Antibody variants against 2-iminobutanoate/2-iminopropanoate deaminase

The target is 2-iminobutanoate/2-iminopropanoate deaminase from Eubacteriales: MEFKKEKVYTPLAATPTHNVSQAIKYGNLVFVSGMVGEDENEVLKEGLEAQCEQAFINMKNVLEAAGSSLEKVLFCQIFIAKREDRAIANEVWDRFFLNMDVGPARYTVVAPTVAEPYLFEITCVAGV

The starting antibody Fv, numbered sequentially along each chain: VH: QITLKESGPTLVKPTQTLTLTCTVSGFSVSDYVIHWIRQPPGKALEWLGVIFGSGKTKYNAAFMSRLTITKDNSKNQVVLTMNNMDPVDTATYYCARINPDTNSLDYWGQGTLVTVSS VL: DIQMTQSPSSLSASVGDRVTITCKASQDIFIWFAWYQQKPGKAPKLLIYDATKRHTGVPDRFSGSGYGTDFTFTISSLQPEDIATYFCQQGKRFPVTFGQGTKLEIK

Every structure and binding outcome here is a computational prediction, and none comes from an assay.

1. Judged against the starting design, our first template, VH I98A/D101S is predicted to confer diminished binding. Both positions lie in CDR-H3. In the template, VH I98 rests against target N99, while VH D101 hydrogen-bonds to target K60 through its own backbone and also to the backbone of target L70 and E71. The variant cannot be placed reliably on the target, so its contacts are unknown. Alanine may be too short to support target N99, but the two changes cannot be judged separately. The template stays.

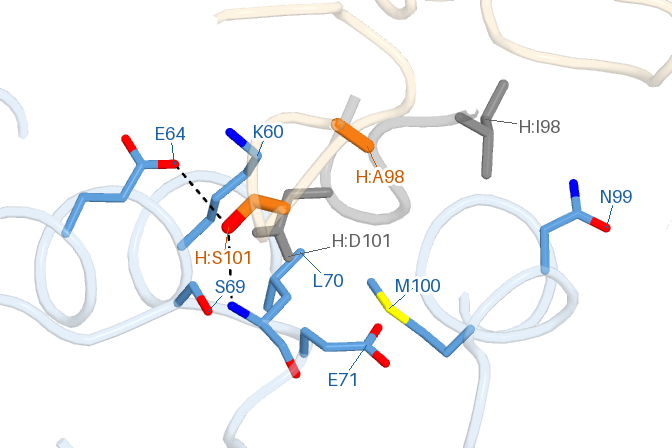
VH I98A/D101S near target K60, L70, E71 and N99, with old side chains in gray, new ones in orange and target residues in blue. Dashes in these pictures mark polar contacts in a single prediction; the text follows the consensus of the predictions, so the two can differ.

2. As a result of VL K92A, predicted affinity increases. The lysine in CDR-L3 lies against target R95, bringing positive charges close together. Alanine keeps the contact with much less bulk and no charge, which probably makes it an easier fit beside the arginine. Elsewhere, VH K56 gains a hydrogen bond to the backbone of target D101, and VL D28 comes near the similarly charged target E53. This variant becomes the template.

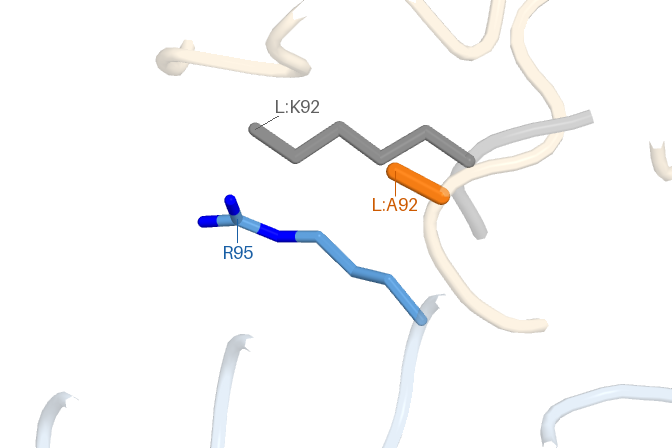
VL K92A beside target R95.

3. With VL F94L in place, the target is expected to be engaged worse than by the template. Phenylalanine and leucine at this CDR-L3 position both touch target L98, and VL D28 moves away from target E53, so the contacts offer no clear cause. The broad aromatic ring may simply cover the target's leucine better than a smaller, branched side chain does. Phenylalanine is retained.

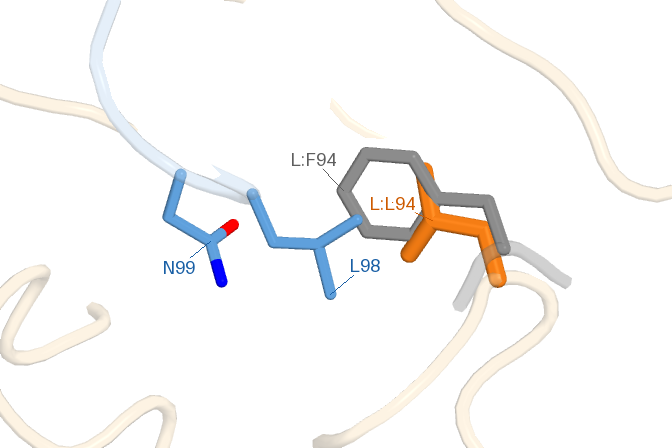
VL F94L with target L98 and N99.

4. Judged against the template, VL A92Q confers greatly diminished binding in the prediction. Alanine sits against target R95, whereas the glutamine variant yields no dependable model of the complex. Glutamine is neutral, so avoiding a positive charge is evidently not enough here. Since alanine outperforms both lysine and glutamine, the likely preference is for a small side chain. The template keeps alanine.

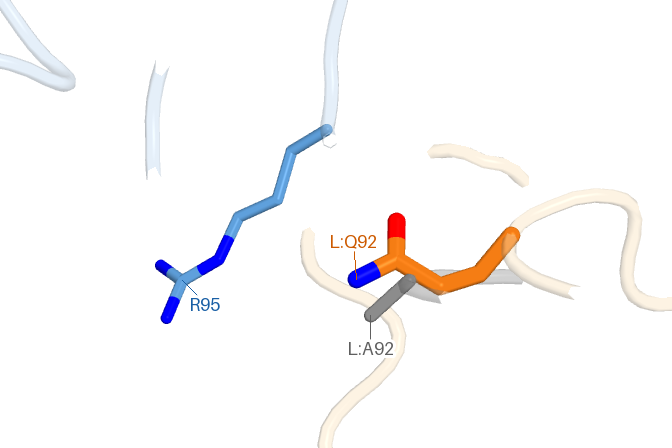
VL A92Q beside target R95.

5. As a result of VL W32H, computed affinity increases. Tryptophan in CDR-L1 leans on the target's helical residues R95 and F96. Histidine preserves that packing and adds a hydrogen bond to target E53, suggesting that a compact, polar ring suits this spot. The surroundings adjust as well: VH D101 now touches and hydrogen-bonds to target S69, and VL F30 reaches target E49. Meanwhile, VH K56 loses its bond to target D101, and VH P100 leaves target N99 and M100. The change is carried forward.

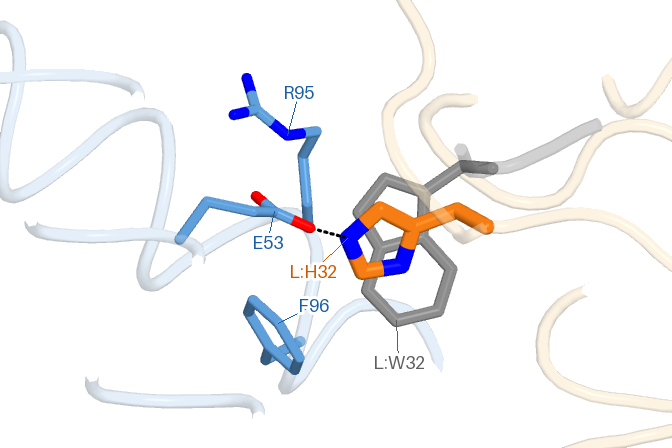
VL W32H among target E53, R95 and F96.

6. With VH N103W/VL K53N in place, the target is predicted to be engaged far worse than by the template. In CDR-H3, VH N103 hydrogen-bonds to target N99, and tryptophan trades that bond for packing against target F96, F97, N99 and M100. In CDR-L2, VL K53 has a hydrogen bond to target N61 and a salt bridge to target E64, whereas asparagine only grazes target K60. Added bulk apparently cannot make up for the lost polar contacts, though either change could be responsible. Both are dropped.

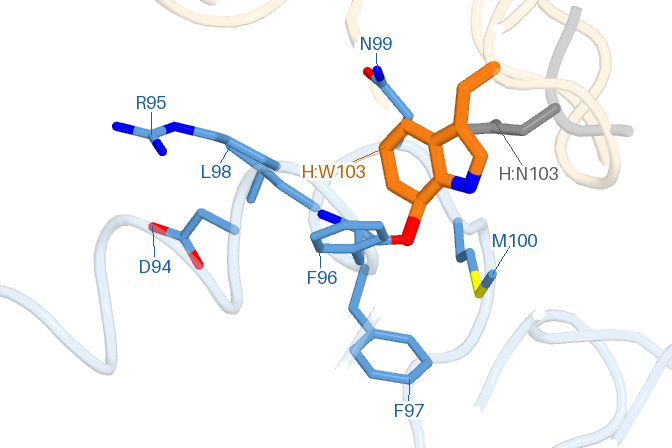
VH N103W alongside target residues D94 through M100.

7. Judged against the template, VH I98T/D101R is expected to confer diminished binding. Threonine at VH 98 still meets target N99, though it offers less nonpolar surface. Arginine at VH 101 gives up the aspartate's hydrogen bond and packing with target S69, and merely brushes target K60, E64, S69 and E71. Nearby glutamates thus do not guarantee that an arginine finds a salt bridge. This step does not show how the changes share the cost, and neither is kept.

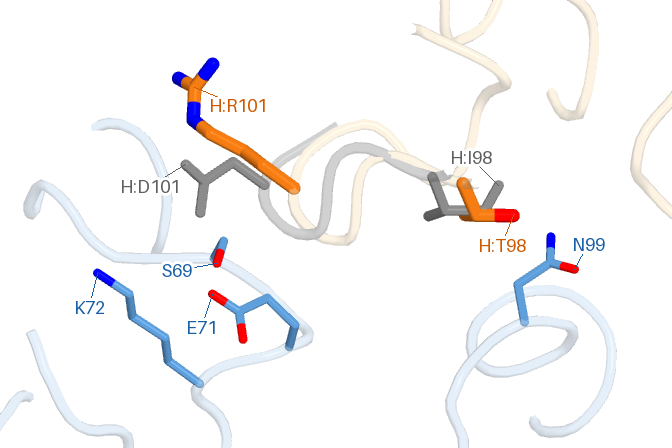
VH I98T/D101R with target S69, E71, K72 and N99.

8. After VH D101T, predicted affinity roughly holds. Threonine stays against target S69 but lacks the hydrogen bond that aspartate makes there. This suggests that neither that bond nor the negative charge is essential, or that losing one offsets losing the other. With no clear gain, the template keeps aspartate.

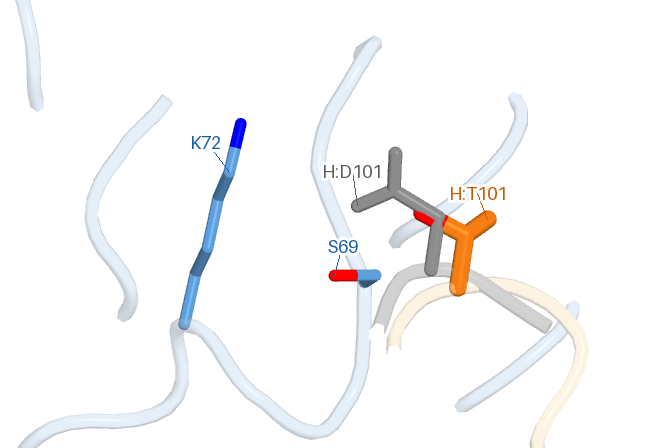
VH D101T near target S69 and K72.

9. With VH F52Y/VL H32Q in place, modelled engagement of the target is far worse than with the template. Tyrosine in CDR-H2 preserves the phenylalanine's packing against target N99, M100 and D101, and adds a hydrogen bond to the backbone of target L98. Glutamine at VL 32 still bonds to target E53 but no longer rests on target R95 and F96. Losing that ring is a plausible cause, although the tyrosine may carry a cost of its own. The template is unchanged.

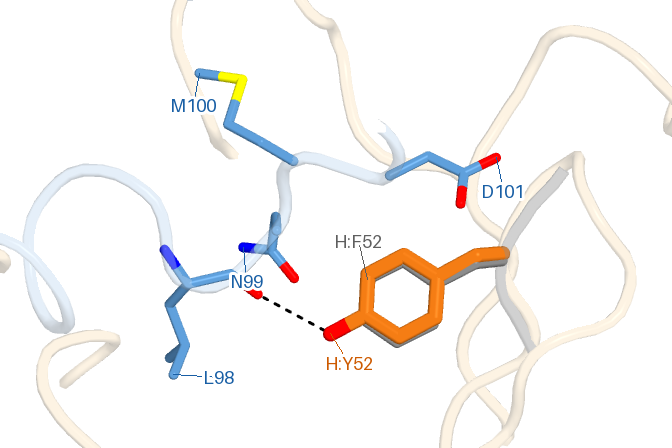
VH F52Y beside target L98, N99, M100 and D101.

10. Judged against the template, VH P100A/D101S is predicted to confer improved binding. Proline at VH 100 touches target E71, while alanine settles against target N99 and M100 instead. Serine at VH 101 keeps a hydrogen bond to target S69 and adds bonds to the side chain of target E71 and the backbone of target L70 and E71. Its own backbone bonds to target K60, and VH N103 gains a bond to the backbone of target R95. Removing proline may let CDR-H3 seat a small polar residue more snugly, but the credit belongs to the pair. Both changes enter the template.

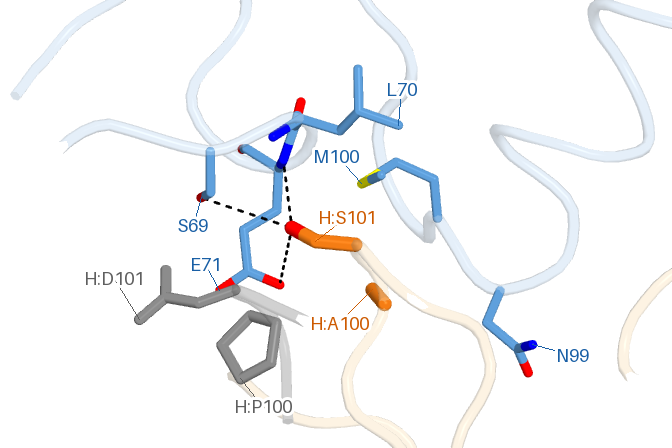
VH P100A/D101S near target S69, L70, E71, N99 and M100, with the old binder laid onto the new pose.

11. As a result of VL F30L, computed affinity decreases sharply. The CDR-L1 phenylalanine spans target E49, E53 and R95, whereas leucine reaches only E53. VL H32 also loses its hydrogen bond to target E53, and VL Y67 forms one instead. The aromatic ring probably both covers this helical surface and helps keep the nearby histidine in position. Phenylalanine stays.

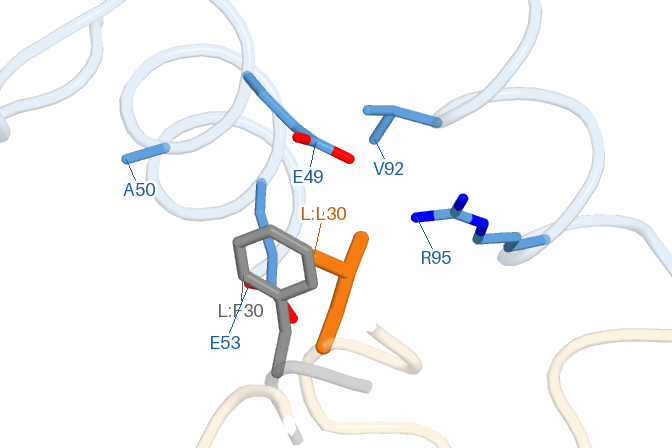
VL F30L among target E49, A50, E53, V92 and R95.

12. With VH K56N in place, the target is expected to be engaged about as well as by the template. This CDR-H2 lysine makes only glancing contact with target D101, and asparagine has no consistent partner. Despite the opposite charges, the lysine seems to contribute little from the edge of the interface. The change is not adopted.

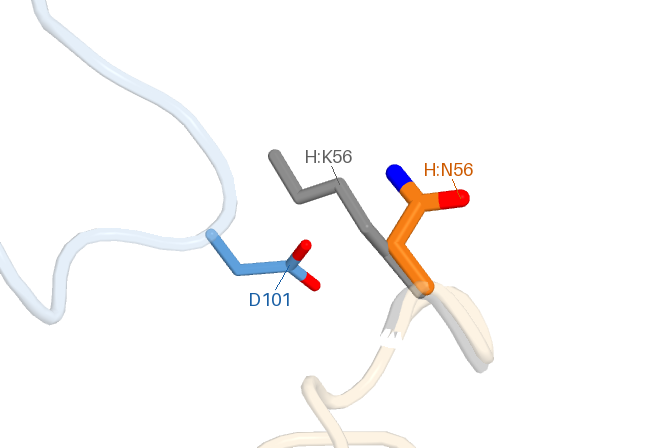
VH K56N near target D101.

13. Judged against the template, VH I98L confers diminished binding in the prediction. Leucine touches target N99 as isoleucine does, but the contacts further along CDR-H3 shift. VH A100 moves from target N99 and M100 to target E71, and the backbone of VH S101 loses its bond to target K60. The isomers differ only in branching, so isoleucine's shape probably helps position the loop. It remains in the template.

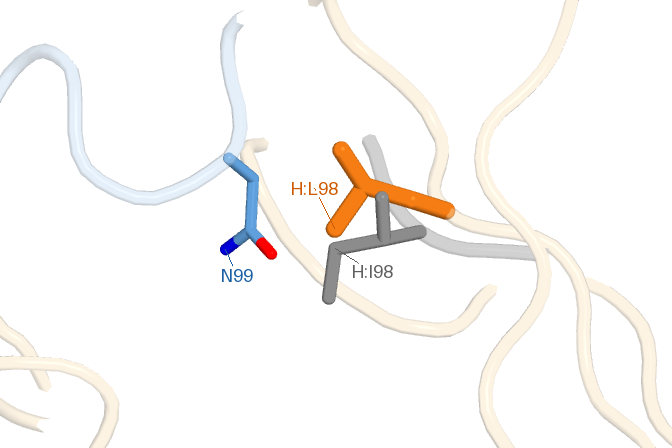
VH I98L beside target N99.

14. After VL R93I, predicted affinity roughly holds. Arginine and isoleucine at this CDR-L3 position each just skim target L98. That such different side chains fare alike suggests the position matters little in this template. Arginine is retained.

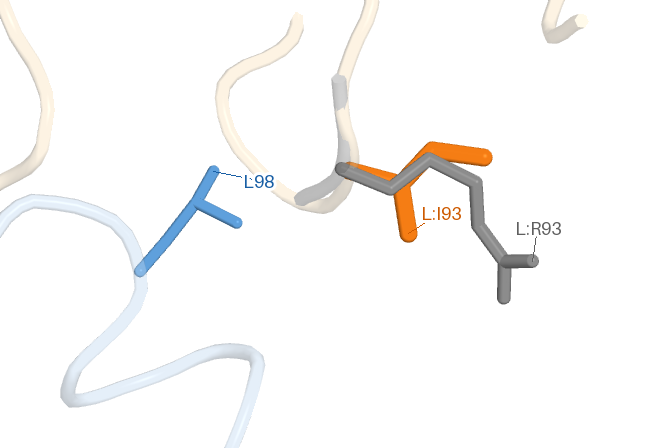
VL R93I near target L98.

The best design overall is the template from step 10. It carries VH P100A/D101S and VL W32H/K92A, has a confidently modelled interface, and is predicted to bind far better than the starting design.

Its sequence is: VH: QITLKESGPTLVKPTQTLTLTCTVSGFSVSDYVIHWIRQPPGKALEWLGVIFGSGKTKYNAAFMSRLTITKDNSKNQVVLTMNNMDPVDTATYYCARINASTNSLDYWGQGTLVTVSS VL: DIQMTQSPSSLSASVGDRVTITCKASQDIFIHFAWYQQKPGKAPKLLIYDATKRHTGVPDRFSGSGYGTDFTFTISSLQPEDIATYFCQQGARFPVTFGQGTKLEIK

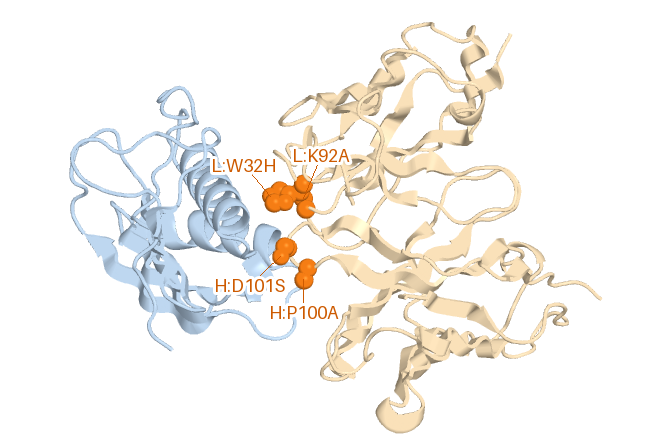
The whole final complex, with the target in pale blue, the binder in pale orange and the side chains that differ from the start as orange spheres.

The predictions favor a binder that holds the target's loops mainly with VH and its helices mainly with VL. Target N99 takes hydrogen bonds from VH H35 and N103, and packing from VH F52, I98 and A100, while VH G53 and S54 bond to target D101. Isoleucine is the preferred residue at VH 98 among those tried. Alanine and serine together are favored at VH 100 and 101, where the serine bonds to target K60 and the S69 to E71 stretch.

In VL, the predictions favor phenylalanine at 30 across target E49, E53 and R95, and phenylalanine at 94 against target L98. VL 32 does best with a ring that can both pack on target R95 and F96 and bond to target E53, and VL 92 with a small side chain beside target R95. VL D50 and K53 supply charges complementary to target K60 and E64. VH 56 and VL 93 appear tolerant.

The predictions argue against long side chains at VL 92 and against leucine at VL 30, VL 94 or VH 98. Less certainly, because those changes come in pairs, they also discourage giving up the ring at VL 32 or the polar contacts of VH N103 and VL K53, even when a variant gains other contacts in return.